The target is bacterial riboflavin synthase.

Target sequence: MFTGIVEGRGKVLRAESRGQGRRLLLEVPIDLTDVQVGDSININGVCLTVVEKKGQTLAVDLSSETLQKTVLGELREGDQVNLERALRVGDRLGGHIVTGHVDGIGVITERREEGDFLRLSIRVPGAVVKYVVQKGSIAIDGISLTANECRGEEVEITLIPYTIKKTTLINKKIGDRVNVEADILGKYVERMMNRGGEKPRGLDLSFLKEHGFIGGE

Starting minibinder: QSPLEIFKEMADKLFEAIENGKDLVEVLKMFEELLEFYDKYIDDEDDEEAAEAIIIAYMKIMKKYR

Predicted starting complex, target first:
């Protein structure tokens, strides 16, 4: 499990075919002292297993399914990636609960710089966008972000300067593809609300309202 | 024991761990196990009740550890 608070940008040093899959060798800008072979790491929103570690480099294996269902198949030598280590003892939940299991691939449809902020619009597949609500959380390439507006299949996000500096989103252009993970809360709320029953007594309705789930249809 | 009864016991243990202030890593591991059990064993008949418990767990985690 991850938080969607990206720790830095890695660089693809090598991408090697491994049967139907691929091995990526990454140069990593964060301290790897506590990272071991077998640990989980989030790369552009995809939960992967560290298979080799040497100094400030890591290797991960991409399955054929990962190559087909995510944008990781587009990665080439020299490309940058968002990195987040798995949660460690004593860590706080800085963003939202991010699993590292990509729900679909989005496409950037609009890009505007507004002072020091960056606004992006992303077309999200219908099967995924149904779980995304205005003012709710969404993970884009592993980055926890607020869905400022949702209009049909279009989701608008705004990046603050800190996020722009720490992540790959500064380099994204209209037409570029990104990994999308909907907030898992949206999946279970959608299931409950579609049953048509009375609102459950155990739920904190103010929390659901704050995250955009109540009144959003 | 039915799958739903097992699920409820797992959820109760998770709620207790959150209330007792267990570390976030432990809590999220228990939450992940609960989600995996839901996906594998909870059928459509029990779906609404199990989904409610997952939402409650999510809300408790966000309230406690943010």
């Amino acid at each position: 499990m991850f938080t969607g608070i990206v720790e830095g940008r890695g660089k693809v040093l090598r991408a090697e075919s491994r049967g139907q899959g691929r091995r990526l060798l990454l140069e990593v800008p964060i301290d790897l002292t506590d990272v071991q072979v077998g640990d989980s790491i989030n790369i552009n929103g995809v939960c992967l297993t560290v298979v080799e570690k040497k100094g400030q480099t890591l290797a991960v294996d991409l399955s054929s399914e990962t190559l087909q269902k995510t944008v990781l198949g587009e990665l080439r030598e020299g490309d940058q990636v968002n990195l987040e280590r798995a949660l460690r003892v004593g860590d706080r939940l800085g963003g939202h609960i991010v699993t590292g299991h990509v729900d679909g691939i989005g496409v950037i449809t609009e890009r505007r710089e507004e002072g020091d902020f960056l606004r992006l619009s992303i077309r999200v597949p219908g099967a995924v966008v149904k779980y995304v609500v205005q003012k709710g959380s969404i993970a884009i390439d592993g980055i926890s972000l607020t869905a400022n507006e949702c209009r049909g299949e279009e989701v608008e996000i705004t990046l603050i300067p800190y996020t722009i500096k720490k992540t790959t989103l500064i380099n994204k252009k209209i037409g570029d593809r990104v990994n999308v993970e909907a907030d898992i809360l949206g999946k279970y709320v959608e299931r409950m609300m579609n049953r048509g029953g009375e609102k459950p007594r155990g739920l904190d309705l103010s929390f659901l309202k704050e995250h955009g789930f109540i009144g959003g249809e | 024991q039915s799958p739903l009864e097992i699920f409820k016991e797992m959820a109760d243990k998770l709620f207790e761990a959150i209330e007792n202030g267990k570390d976030l890593v432990e809590v999220l591991k228990m939450f992940e196990e609960l989600l995996e059990f839901y996906d594998k064993y909870i059928d459509d008949e029990d779906d609404e009740e199990a989904a409610e418990a997952i939402i409650i767990a999510y809300m408790k985690i966000m309230k406690k550890y943010r």

All structures and binding outcomes here are a computer model's predictions, and none has been measured.

The first mutant makes Phe31Trp and Ile55Phe in the starting binder, which as the best design so far is the parent. Phe31, on helix 2, rests against target Ile97 and Ile184, while Ile55, on helix 3, sits among target Leu185, Tyr188, Val189, Met192 and Leu203. The modelled interaction gets weaker, so the parent stays. Trp31 only grazes the target, and Phe55 trades target Tyr188 and Met192 for Phe207, Leu208 and Phe213. The larger side chains may fit this hydrophobic surface less well, though neither can be blamed alone.

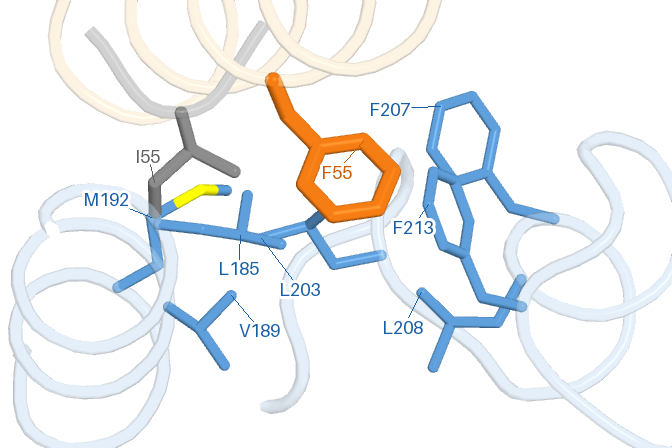
Ile55Phe is shown with the old side chain in gray, the new one in orange, and target residues including Leu185, Val189 and Phe207 in blue. These views use one predicted model apiece and draw its polar contacts as dashes; the text follows the consensus of the predictions, so the two can differ.

Next come Asp23Asn and Glu48Ser. Asp23, in a binder loop, touches target Val89 and hydrogen-bonds to the backbone of Gly90, while Glu48 just brushes target Met192 and Arg195. Predicted binding is essentially unchanged, and neither mutation is kept. Asn23 stays against Val89 without the hydrogen bond, and Ser48 remains peripheral, which suggests that the bond contributes little.

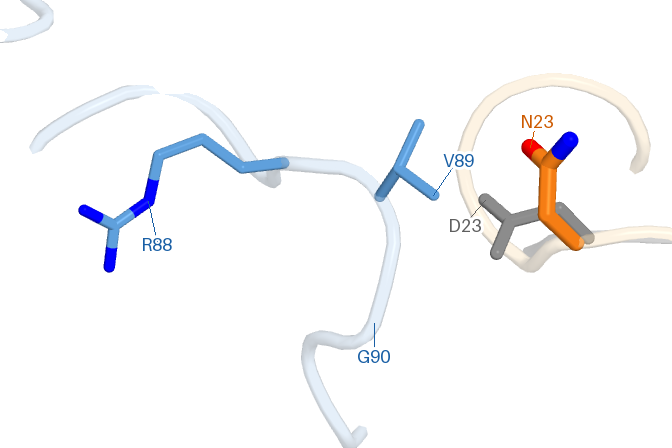
Asp23Asn is shown beside target Arg88, Val89 and Gly90.

Ala51His and Ile61Phe both enlarge helix 3 residues. Ala51 lies against target Tyr188, and Ile61 skims target Leu93 and Ile97. By the model, this mutant is far less likely to bind, and it is dropped. His51 adds target Arg191 and Phe61 meets both its neighbours more fully, but binder Phe31, Glu52 and Tyr58 lose touch with target Ile184, Met192 and Asp183, respectively. The added bulk probably shifts the binder, so that local gains cost it contacts elsewhere.

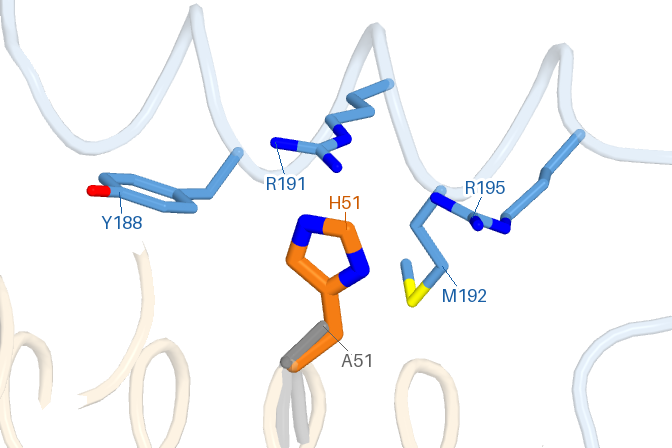
Ala51His is shown near target Tyr188 and Arg191, with the old binder laid onto the new pose.

Consider Met62Phe with Tyr65Asp. Met62 contacts target Leu93, His96 and Phe207, and Tyr65 shares a backbone-to-backbone hydrogen bond with Leu93. The pair weakens the modelled interaction and is set aside. Phe62 keeps the same partners, and Asp65 lies against target Arg92 and Leu93, bonding to the latter's backbone. Binder Tyr58 loses its packing against target Asp183. That loss or the missing ring at 65 may matter, but the contacts give no clear explanation.

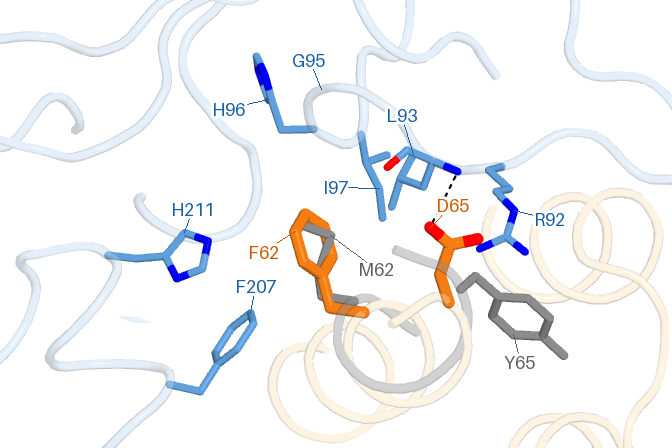
Met62Phe and Tyr65Asp are shown with target Arg92, Leu93, His96 and Phe207.

Another mutant combines Ile55Gln and Met59Phe. Ile55 occupies the hydrophobic patch around target Leu185 and Val189, and Met59 touches target Leu203, Asp204 and Phe207. The model finds binding about as likely as before, so the parent stands. Gln55 retains only Leu185 and Leu203, while Phe59 reaches target Leu185, Leu203, Leu208 and Phe213. The ring may make up for what the polar glutamine gives away.

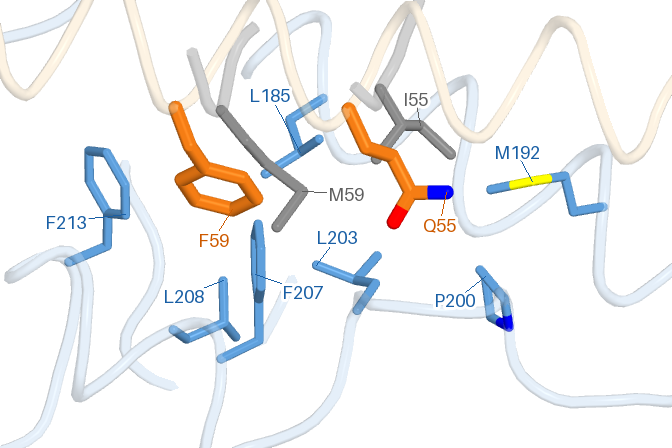
Ile55Gln and Met59Phe are shown among target Leu185, Leu203, Leu208 and Phe213.

Now take Leu28Ile and Glu52Lys. Leu28, on helix 2, touches target Met1, Leu87 and Ile97, and Glu52, on helix 3, lies along target Met192. The modelled interaction gets stronger, and this mutant becomes the parent. Both new residues keep the old partners, so their contacts do not explain the gain. Elsewhere, binder Met59 picks up target Phe213, while binder Ile56 and Tyr58 leave target Leu203 and Phe207, suggesting that the target's C-terminal tail settles differently.

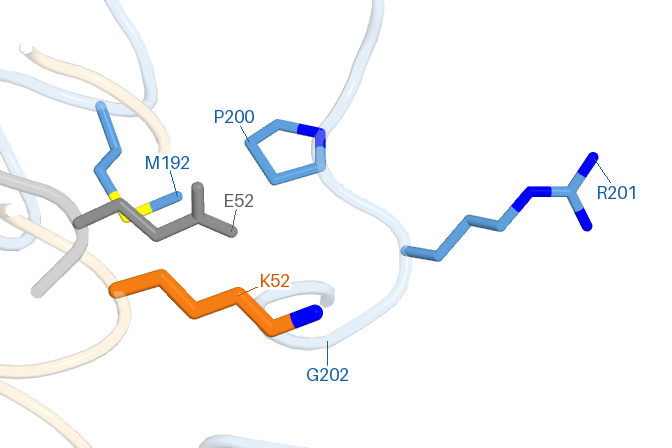
Glu52Lys is shown with target Met192, Pro200, Arg201 and Gly202.

Glu32Met and Met59Phe are made in this new parent, where Glu32 touches target Met1 and Met59 lies against target Leu185 and Phe213. The result is more likely to bind, by the model, and both mutations are carried forward. Met32 adds target Ile184, Phe59 keeps both partners, and binder Asp39 gains a hydrogen bond to target Tyr188. Removing a charge beside nonpolar residues could help, as could placing a ring beside Phe213, but the two effects are not separated.

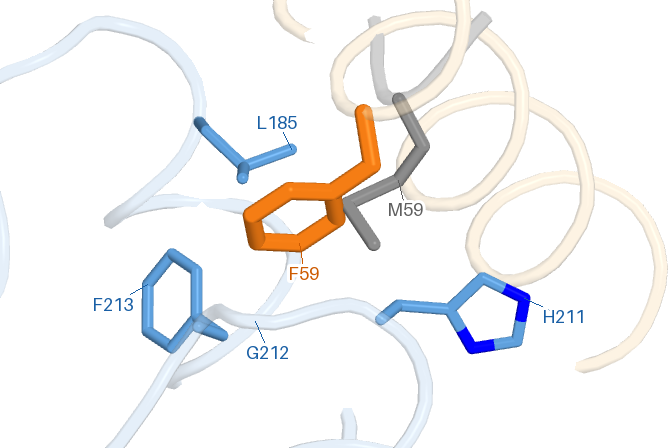
Met59Phe is shown with target Leu185, His211, Gly212 and Phe213.

The next pair is Asp23Trp and Met62Tyr. Asp23 still meets target Val89 and the Gly90 backbone, and Met62 touches target Leu93 and His96. The modelled interaction holds steady, and the parent is retained. Trp23 lies over Val89 and Gly90 without the hydrogen bond, and Tyr62 keeps methionine's partners. Both sites seem to have room for a ring without rewarding it.

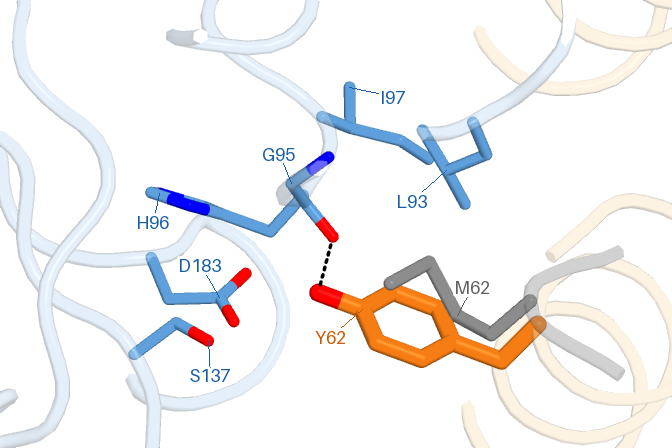
Met62Tyr is shown with target Leu93, His96, Ser137 and Asp183.

Leu35Gln and Met62Gln replace hydrophobic side chains with amides. Leu35 contacts target Ile184 and Tyr188, and Met62 rests on target Leu93 and His96. There is no appreciable change in predicted binding, and neither is adopted. Gln35 stays against Tyr188 and hydrogen-bonds to it, while Gln62 only skirts the target loop. The new bond may offset the lost packing, or that packing may be worth little.

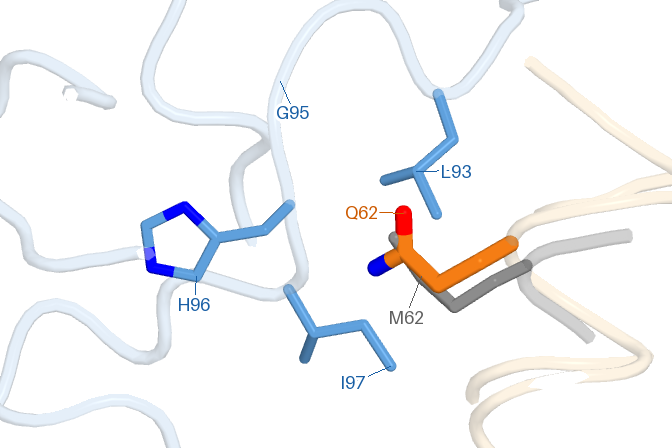
Met62Gln is shown beside target Leu93, Gly95, His96 and Ile97.

Asp47Gly and Met62Arg lie toward opposite ends of helix 3. Asp47 scarcely reaches target Arg191, and Met62 again starts against target Leu93 and His96. Together they strengthen the modelled interaction, giving a new parent. Gly47 makes no lasting contact, whereas Arg62 stays against His96 and hydrogen-bonds to target Ser137 and the Gly95 backbone. Arginine's reach and hydrogen-bond donors plausibly suit this polar site in a way that Phe, Tyr and Gln do not, although Gly47 may also contribute.

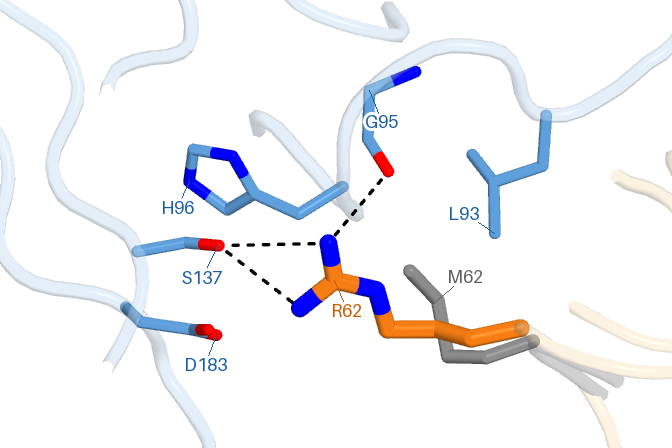
Met62Arg is shown with target Gly95, His96 and Ser137.

Tyr58Phe and Phe59Trp alter adjacent rings. Tyr58 sits against target Ile97, Asp183 and Leu185 and hydrogen-bonds to Asp183, while Phe59 touches target Leu185 and Phe213. Binding becomes less likely in the model, so the parent stays. Phe58, lacking the hydroxyl, loses Asp183, and Trp59 leaves both partners for target His211. Binder Arg62 also loses target Gly95 and His96. Either the missing hydroxyl or the larger ring could be responsible.

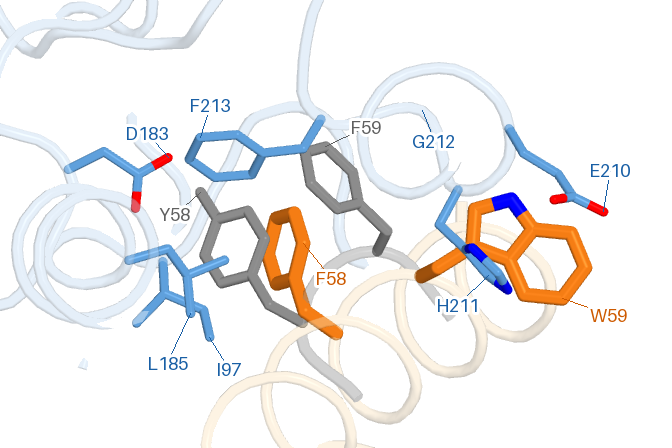
Tyr58Phe and Phe59Trp are shown with target Ile97, Asp183, Leu185, His211 and Phe213.

Asp23Tyr is paired with Tyr65Asp. In the parent, Asp23 touches target Val89 and bonds to Gly90, and the Tyr65 backbone bonds to that of target Leu93. The modelled interaction gets much weaker, and the mutant is discarded. Tyr23 covers Val89 and Gly90, while Asp65 moves its backbone bond to target Arg92 and rests against that residue. Since Trp23 makes similar contacts in a mutant with no net penalty, suspicion falls on Asp65.

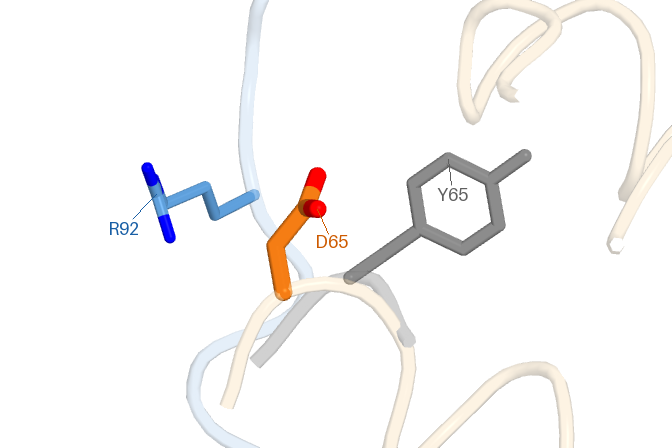
Tyr65Asp is shown beside target Arg92, with the old binder laid onto the new pose.

Now consider Tyr58Glu and Arg66Pro. Tyr58 contacts target Ile97 and Leu185 and bonds to Asp183, and the terminal Arg66 bonds through its backbone to target Arg92. By the model, this mutant is less likely to bind, and it is not kept. Pro66 preserves the backbone bond, but Glu58 packs against Leu185 alone and brings its negative charge close to Asp183. Charge repulsion and loss of the tyrosine's contacts are the likely costs.

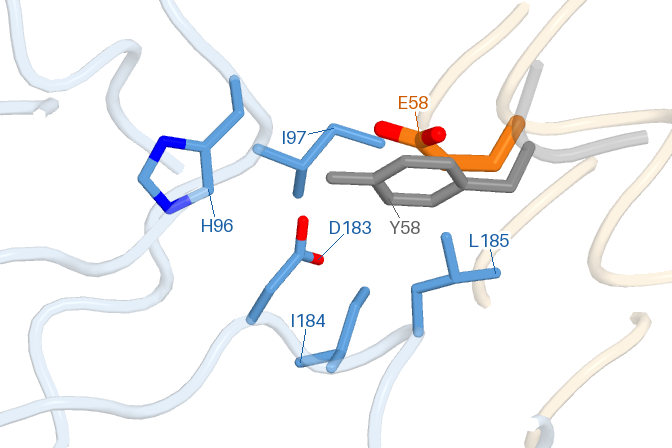
Tyr58Glu is shown with target Ile97, Asp183 and Leu185.

Met32Phe and Ile55Val enlarge one hydrophobic residue and shrink another. Met32 now touches only target Met1, and Ile55 sits among target Leu185, Tyr188, Val189, Met192 and Phe207. The modelled interaction is about as strong as before, and the parent remains. Phe32 extends to target Ile97, Thr99 and Ile184, and Val55 keeps all of isoleucine's partners. Both sites may tolerate this change in size, or opposing effects may cancel.

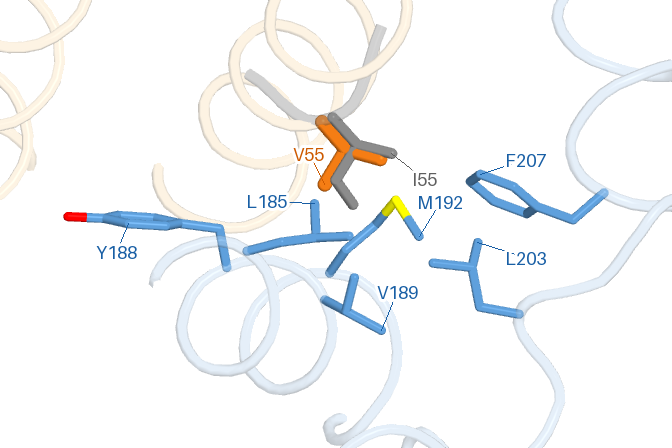
Ile55Val is shown among target Leu185, Tyr188, Val189, Met192 and Phe207.

Lys60Ile is combined with Tyr65Asp. Lys60 lightly brushes target His211 and Phe213, and Tyr65 has its backbone bond to target Leu93. Predicted binding weakens sharply, and the parent stands. Ile60 only grazes target Leu205, while Asp65 hydrogen-bonds to target Arg92, Leu93 and Gly94. Binder Phe7 and Lys8 now meet the target's tail, but binder Phe31, Ile56 and Phe59 lose target Ile184, His211 and Phe213, respectively. The binder seems to sit differently, with new bonds failing to repay the lost packing.

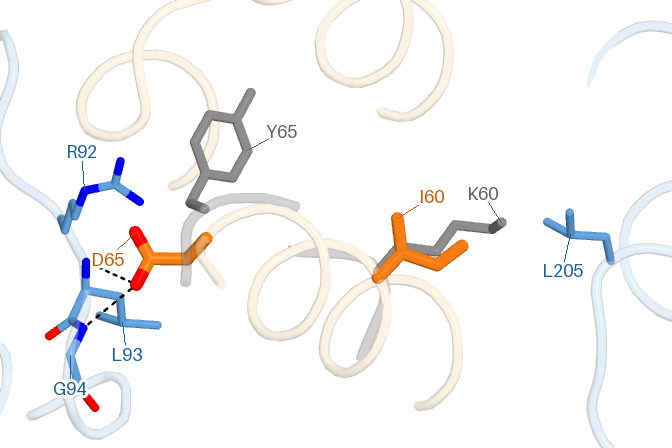
Tyr65Asp and Lys60Ile are shown with target Arg92, Leu93, Gly94 and Leu205, with the old binder laid onto the new pose.

The best design overall carries Leu28Ile, Glu32Met, Asp47Gly, Glu52Lys, Met59Phe and Met62Arg. The model is confident of its interface and finds it far more likely to bind than the starting design.

Final minibinder: QSPLEIFKEMADKLFEAIENGKDLVEVIKMFMELLEFYDKYIDDEDGEEAAKAIIIAYFKIRKKYR

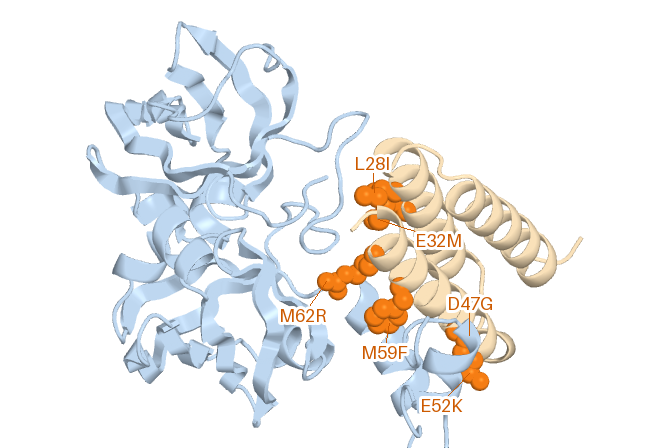
The whole final complex is shown with the target in pale blue, the binder in pale orange, and side chains that differ from the start as orange spheres.

Against this target, the predictions favor a largely hydrophobic face on two helices. Binder Ile28, Phe31, Met32 and Leu35 cover target Met1, Ile97, Ile184 and Tyr188, while binder Ile55 and Phe59 cover the patch around target Leu185 and Phe213. Binder position 32 accepts Met or Phe, and 55 accepts Ile or Val, or even Gln alongside Phe59. Lys52 and Gly47 arrive in favored pairs, but their roles are unclear.

Among polar contacts, the predictions favor tyrosine at binder 58, which offers both a ring and a bond to target Asp183, and arginine at 62, which reaches target Gly95 and Ser137. Binder position 23 appears permissive.

They disfavor an acid at 58 and the pairs that add bulk at 31 and 55, add bulk at 51 and 61, or put Trp at 59. Every mutant containing Tyr65Asp also fares worse, so tyrosine is the safer choice there. Because all the mutations come in pairs, each preference at a single position remains an inference.